Side-chain replacements in a minibinder against a GAT domain-containing protein

The target is a GAT domain-containing protein from Araneus ventricosus.

Target sequence: MGKNMLQKLNRLRGTIRNRVTRLNKAAESYEPPATQEESEMILNQKLQNVSELKAQMKKLLADYLDLPDSTNLEETLEVIYNMEEEIEDLQVKFKILITKYCKAPNADNGPMTVHKPKLKIPDLPLPEFMGKYEEYK

Starting binder sequence: SEEMRKLRRFFRKAQRAVRRFERKGVNVDQMEDALEWMEDSLREGNLRQARYAALYLLIAMRGTIRRYPALFKGSEIEAYVEELERMYDDLQ

Folding the sequences together gives this model.
């Protein structure tokens, strides 16, 4: 019974590893489409995919910890930490690509726009009133 | 219990260490998640999970030092992590 759950979690970890690999290839081989708007849509979707991977890793860790006390998790925790580091690096790669291909001259005094790098909250939605500036002073 | 008291002492010192990493500007999200996990485990009396949360904290701190050696190698923060490692070994 405990071996079956451990095997299930190991398979899920492998699935997440494959997604990280595919997203890393997408970042390293990114070729911008014809328009900046298309680049923005694609790269923001990739960032959302990275955010989903972060959430999946957090749940995966919690599920490993619920395994029976006889399970030694020392190597597992090291693997999980390294995967979380890779996902953080992937997030940075896509933010760099956004800076490189999604810079637009038109987003100047808003507190946050899709064209600017996300610096503090990875999945914070854009303000609903982009044309209304509480900060325009 | 004695183990509980040792884990709570580790937790308080680990919180201080994480703030020191944060002041250097590095990402501490994994450390913060492990602190929350350790706190919840201690609140529930789940000492096994609290020990694994403490181990994950140490793994993350060492990974951060390894990634940014110019900031952390030989620093007061690394000495703090070494003390946390000794405290963890004492839990065994």
């Amino acid at each position: 019974m405990g071996k079956n759950m451990l095997q299930k979690l190991n398979r899920l970890r492998g699935t997440i590893r494959n997604r990280v690999t595919r997203l890393n290839k997408a970042a390293e081989s990114y070729e911008p489409p014809a328009t900046q708007e298309e680049s923005e849509m694609i790269l923001n979707q990739k960032l959302q995919n990275v955010s989903e991977l972060k959430a999946q890793m957090k749940k995966l860790l919690a599920d490993y910890l619920d395994l029976p006390d006889s399970t030694n998790l020392e190597e597992t925790l090291e693997v999980i930490y390294n995967m979380e580091e890779e996902i953080e690096d992937l997030q940075v790669k896509f933010k760099i690509l956004i800076t490189k291909y999604c810079k637009a001259p038109n987003a100047d005094n808003g507190p946050m726009t899709v064209h600017k790098p996300k610096l503090k909250i990875p999945d914070l939605p854009l303000p609903e009133f982009m044309g209304k500036y509480e900060e325009y002073k | 219990s004695e183990e509980m008291r040792k884990l709570r002492r580790f937790f308080r010192k680990a919180q201080r260490a994480v703030r020191r990493f944060e002041r250097k500007g590095v990402n501490v999200d994994q450390m913060e998640d492990a602190l929350e996990w350790m706190e919840d485990s201690l609140r529930e009396g789940n000492l096994r999970q609290a020990r694994y949360a403490a181990l994950y904290l140490l793994i993350a701190m060492r990974g951060t030092i390894r990634r940014y050696p110019a900031l952390f190698k030989g620093s007061e923060i690394e000495a703090y992590v070494e003390e946390l490692e000794r405290m963890y070994d004492d839990l065994q």

All structures and binding outcomes described here are computational predictions, and none has been measured.

(1) For binder replacement Tyr52→Phe, predicted binding is weakened relative to the starting design. Tyr52, in helix 3, lies against target Leu65, Leu73 and Leu77 and hydrogen-bonds to the backbone of Thr71 and Leu73. Phenylalanine, lacking the hydroxyl, retains only the packing with Leu65 and Leu73. The binder also shifts, and its Gln49 loses a hydrogen bond to the target backbone. The hydroxyl probably helps anchor the ring, and tyrosine stays.

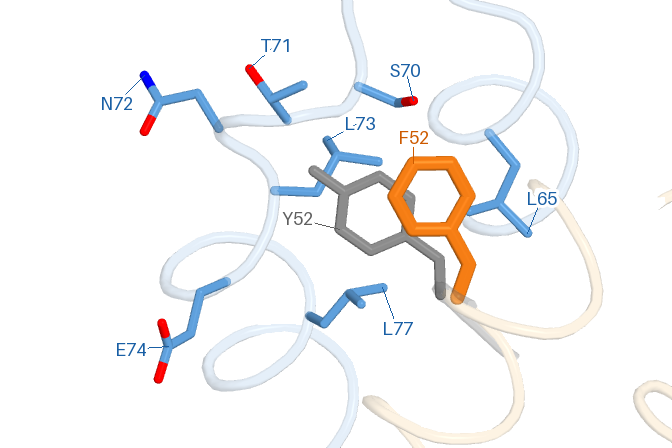
Tyr52→Phe, with the old side chain in gray, the new one in orange, and target residues including Leu65, Thr71, Leu73 and Leu77 in blue. The close-ups each come from a single predicted structure, whose polar contacts are dashed; the text goes by what most predictions agree on, which may be fewer bonds.

(2) Judged against the starting design, Asp33→Lys confers essentially no change in predicted binding. Asp33, in helix 2, only grazes target Lys58, and lysine finds no stable partner. The binder moves, losing some hydrogen bonds from its Arg48 and Gln49 at little apparent cost. The replacement is not kept.

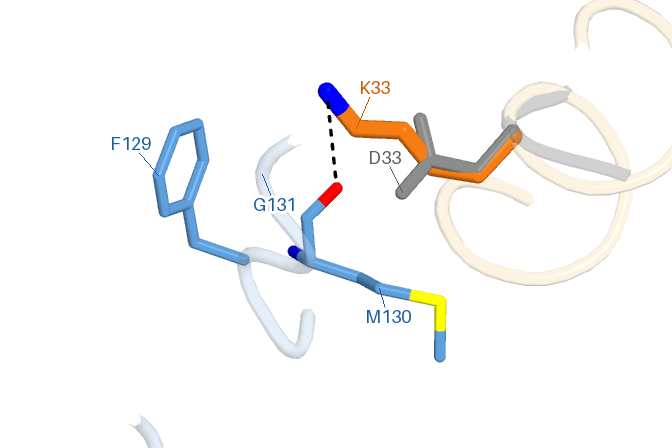
Asp33→Lys with target Phe129, Met130 and Gly131, the old binder superimposed on the new pose.

(3) Once Gln49→Asn is introduced, the modelled interaction strengthens. Gln49, in helix 3, hydrogen-bonds to target Asp66 and the Leu65 backbone, whereas the shorter asparagine just brushes Leu65. As the binder resettles, its Gln30 stops packing against target Glu84, and its Arg48 releases the backbone of target Leu67 and Pro68. These losses do not explain the gain. This mutant becomes the best design so far.

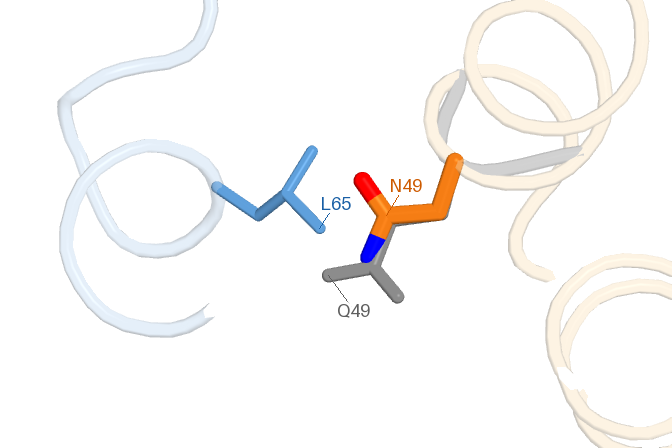
Gln49→Asn beside target Leu65.

(4) For Arg67→His, binding is expected to fall. Arg67, in helix 3, forms salt bridges with target Glu85 and Asp89. Histidine scarcely reaches Glu85, and the binder changes position. Shorter and mostly uncharged at neutral pH, histidine is presumably a poor match for this acidic patch. Arginine is retained.

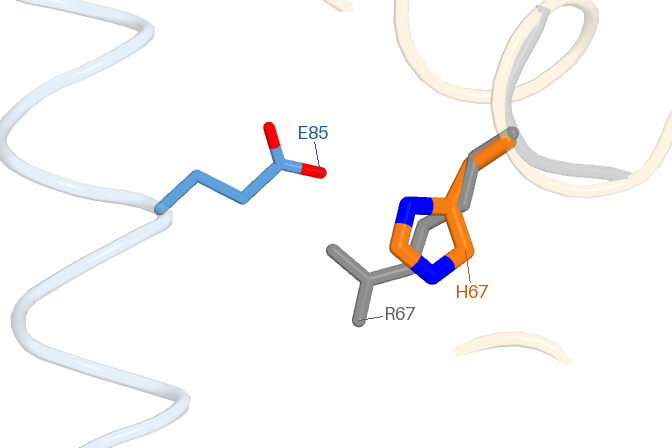
Arg67→His beside target Glu85.

(5) For binding to the target, Gln30→Ile is predicted to be beneficial. Gln30, in helix 2, rests on target Tyr81 and hydrogen-bonds to Glu84. Isoleucine gives up that bond but packs against Tyr81, Glu84, Glu85 and Glu88. Binder Tyr56 also gains contact with target Ile80 and a hydrogen bond to the Tyr81 backbone. The broader packing may account for the gain, since glutamates offer nonpolar methylene groups as well as charge. Ile30 joins Asn49 in the best design so far.

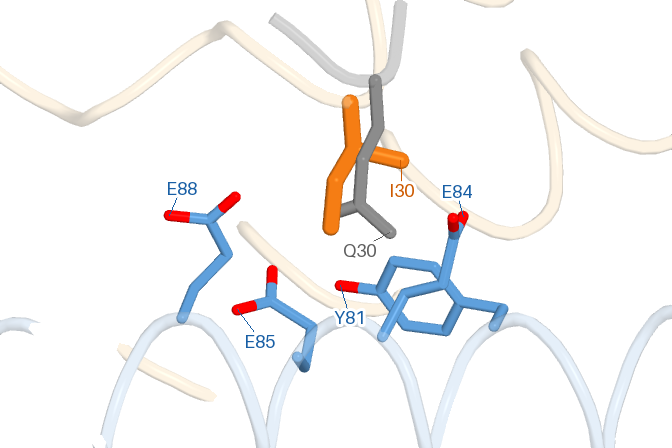
Gln30→Ile with target Tyr81, Glu84, Glu85 and Glu88.

(6) With Asn27→Ser in place, the binder roughly matches the best design so far in predicted binding. In that design, loop residue Asn27 makes only glancing contact with target Glu88. Serine hydrogen-bonds to it, but such a bond may do little more than replace one made with water. Asparagine stays.

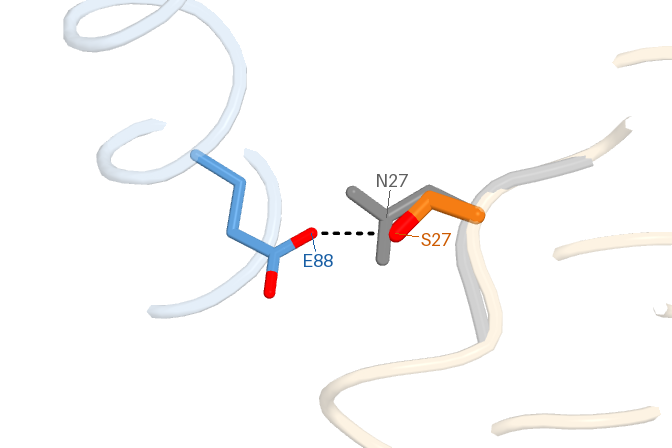
Asn27→Ser beside target Glu88.

(7) For Arg62→Lys, computed binding is about unchanged relative to the best design so far. Although position 62 lies in helix 3, which supplies much of the interface, neither basic side chain engages the target consistently. The mutant is set aside.

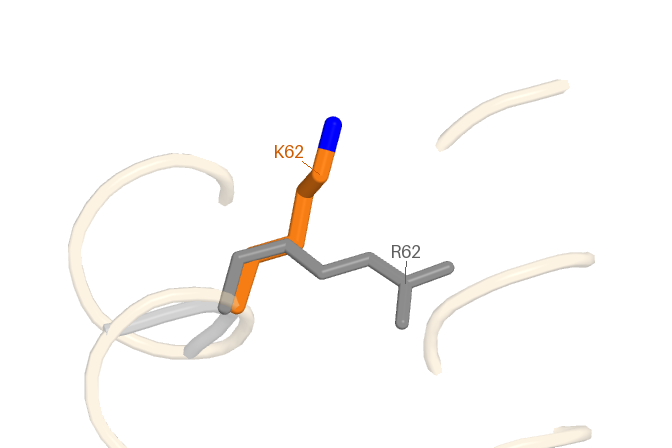
Arg62→Lys, with no target residue near enough to show.

(8) Judged against the best design so far, Glu2→Arg confers no appreciable change in predicted binding. Neither residue at this helix 1 position makes lasting contact with the target, which is probably why the charge reversal is tolerated. Glu2 remains.

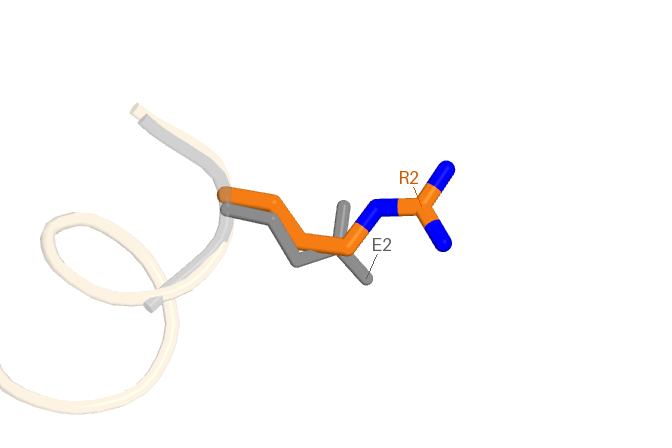
Glu2→Arg, with no target residue in the immediate vicinity.

(9) Once Ser75→Thr is introduced, the modelled interaction persists much as before. Threonine adds a methyl group in a binder loop but, like serine, has no regular partner on the target. The replacement is not carried forward.

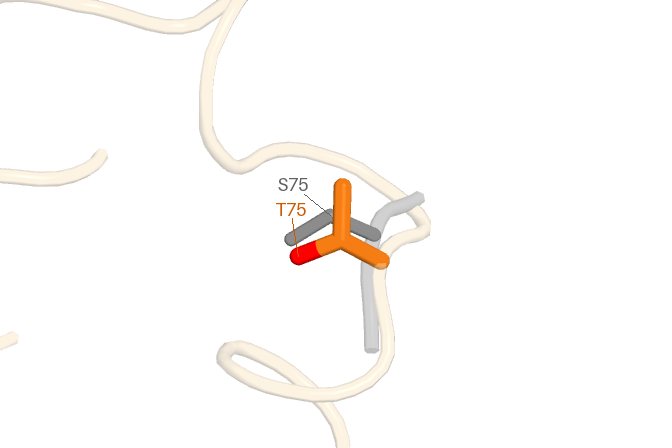
Ser75→Thr, with no target residue within drawing range.

(10) For Ile59→Val, binding is expected to fall. Ile59, in helix 3, sits against target Leu77, Glu78 and Tyr81. Valine, a carbon smaller, still meets Glu78 and Tyr81 but no longer packs with Leu77. The full length of isoleucine thus seems necessary to cover this largely nonpolar surface, and Ile59 is kept.

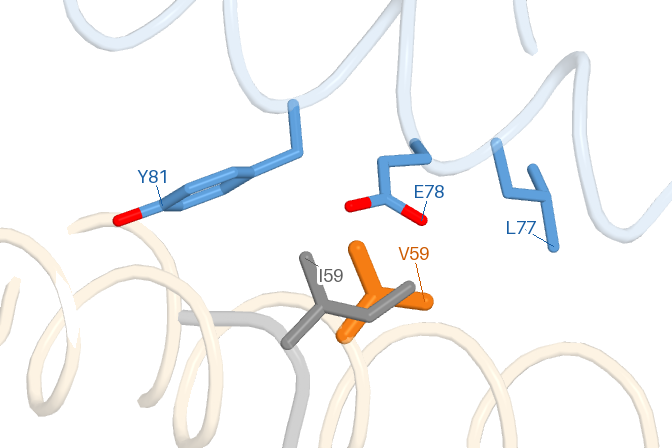
Ile59→Val with target Leu77, Glu78 and Tyr81.

(11) For binding to the target, Arg67→Lys is predicted to be roughly neutral. Lysine loses the packing that arginine makes against target Glu85 but preserves the salt bridges to Glu85 and Asp89. Together with the histidine mutant, this suggests that the position needs a positive charge on a long side chain, which either residue can supply. Arg67 stays.

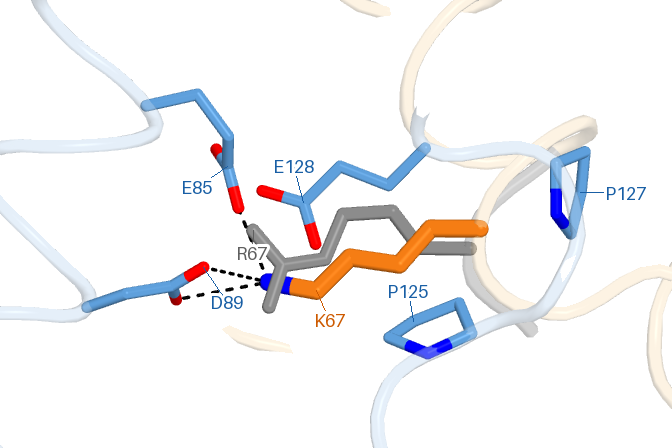
Arg67→Lys with target Glu85, Asp89, Pro125, Pro127 and Glu128.

(12) With Asp33→Trp in place, the binder is computed to perform about as well as the best design so far. In that design, Asp33 now forms a salt bridge with target Lys58. Tryptophan exchanges it for packing against Lys58 and Leu61. The exchange may be even, or, given the neutral lysine mutant in the starting design, the position may simply contribute little. Aspartate is retained.

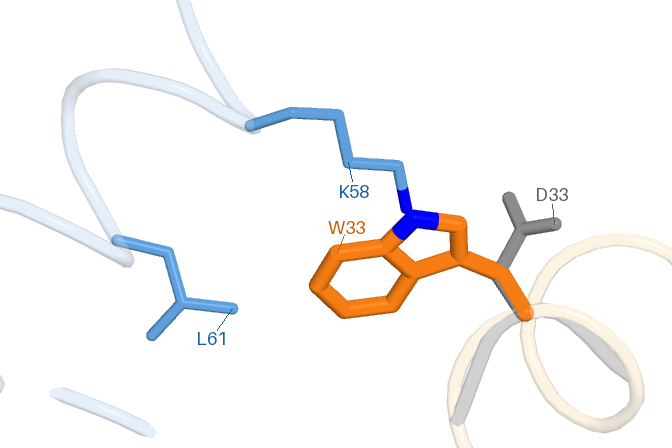
Asp33→Trp with target Lys58 and Leu61.

(13) For Tyr52→Asp, predicted binding is greatly weakened relative to the best design so far. Tyrosine covers target Leu65, Leu73 and Leu77 and hydrogen-bonds to the Leu73 backbone, while aspartate keeps only the Leu65 contact. New interactions elsewhere do not compensate: binder Tyr56 packs with target Leu61, the binder Thr64 backbone bonds to target Tyr81, and binder Arg66 pairs with target Glu78. Removing the ring and placing a charge beside leucines probably explains why the penalty is larger than with phenylalanine. The mutant is discarded.

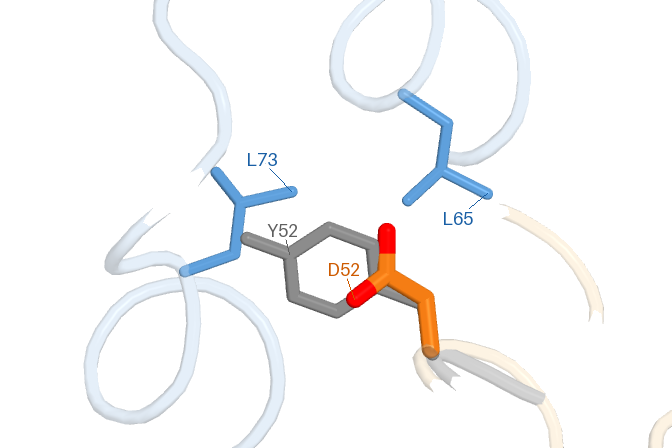
Tyr52→Asp with target Leu65 and Leu73.

(14) Judged against the best design so far, Tyr56→Lys confers little change in modelled binding. Tyr56, in helix 3, contacts target Leu77, Ile80 and Tyr81 and hydrogen-bonds to Glu84 and the Tyr81 backbone. Lysine still lies along Leu77 and Tyr81 and forms a salt bridge with Glu84. Its aliphatic stem and charged tip appear to stand in for the ring and hydroxyl. Tyrosine is kept.

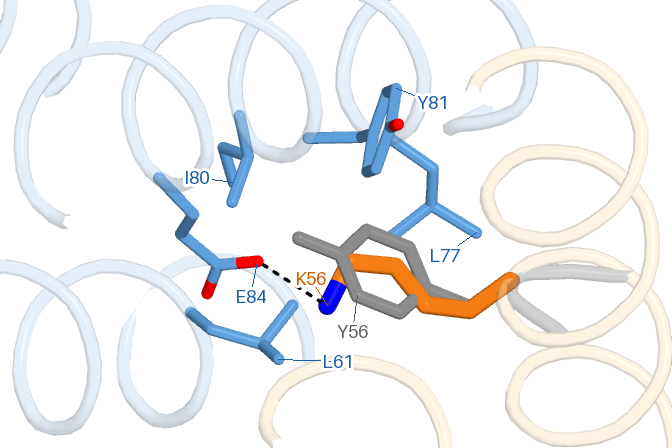
Tyr56→Lys with target Leu61, Leu77, Ile80, Tyr81 and Glu84.

(15) Once Arg66→Lys is introduced, the predicted interaction holds at about the same strength. The binder's placement changes, but neither the helix 3 arginine in the best design so far nor the lysine maintains contact with the target. The replacement is not adopted.

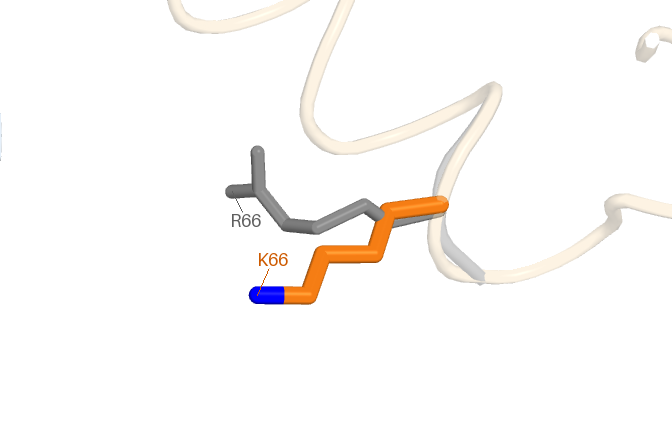
Arg66→Lys, with no target residue close enough to appear.

(16) For Leu55→Asn, binding is expected to fall. Leu55, in helix 3, packs against target Glu74 and Leu77, which the polar asparagine only skims. As with valine at binder position 59, poorer coverage of target Leu77 is a plausible cause. Leucine stays.

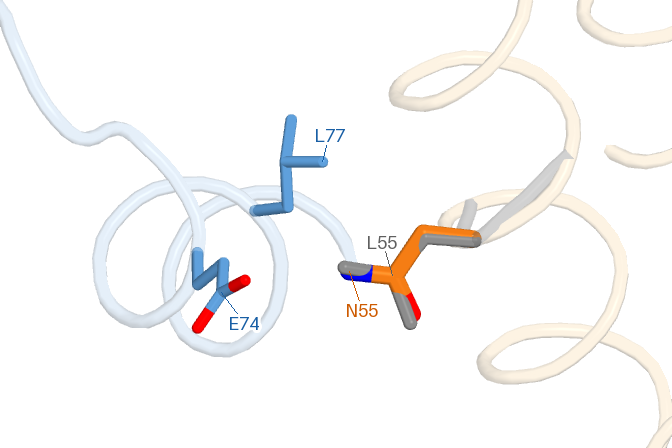
Leu55→Asn with target Glu74 and Leu77.

The best design overall carries Gln30→Ile and Gln49→Asn. It is predicted to bind far better than the starting design, and its interface is modelled with confidence.

Final binder sequence: SEEMRKLRRFFRKAQRAVRRFERKGVNVDIMEDALEWMEDSLREGNLRNARYAALYLLIAMRGTIRRYPALFKGSEIEAYVEELERMYDDLQ

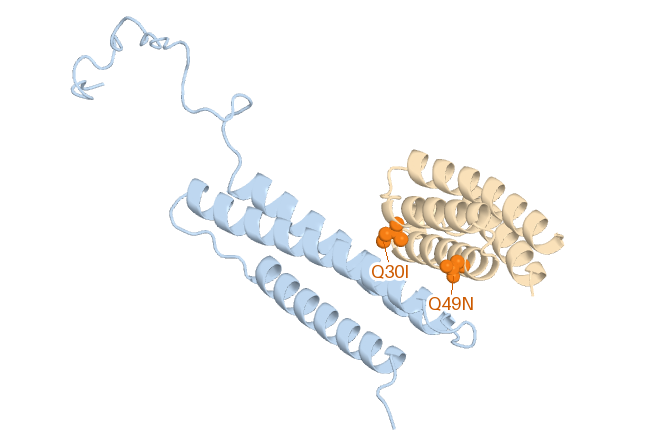
The final complex, with the target in pale blue, the binder in pale orange, and the replaced side chains Ile30 and Asn49 as orange spheres.

The predictions favor a binder that covers the target's nonpolar surface around Leu65, Leu73, Leu77 and Tyr81. On the binder, this means tyrosine at 52, with both ring and hydroxyl, and full-sized aliphatic residues at 55 and 59. Isoleucine is preferred to glutamine at 30, where it spans target Tyr81 and the neighboring glutamates. Position 56 accepts tyrosine or lysine, each combining packing with a polar tip for target Glu84. Position 67 calls for a long, positively charged side chain facing target Glu85 and Asp89. Asparagine is favored over glutamine at 49, for reasons the contacts leave open. Binder Trp37, Arg48 and Ala60 also belong to the modelled interface but remain untested.

The predictions disfavor removing the hydroxyl or ring at binder position 52, a small polar residue at 55, a shorter side chain at 59 and histidine at 67. The replacements tried at 2, 27, 33, 62, 66 and 75 make little difference to computed binding, even where they create a new contact.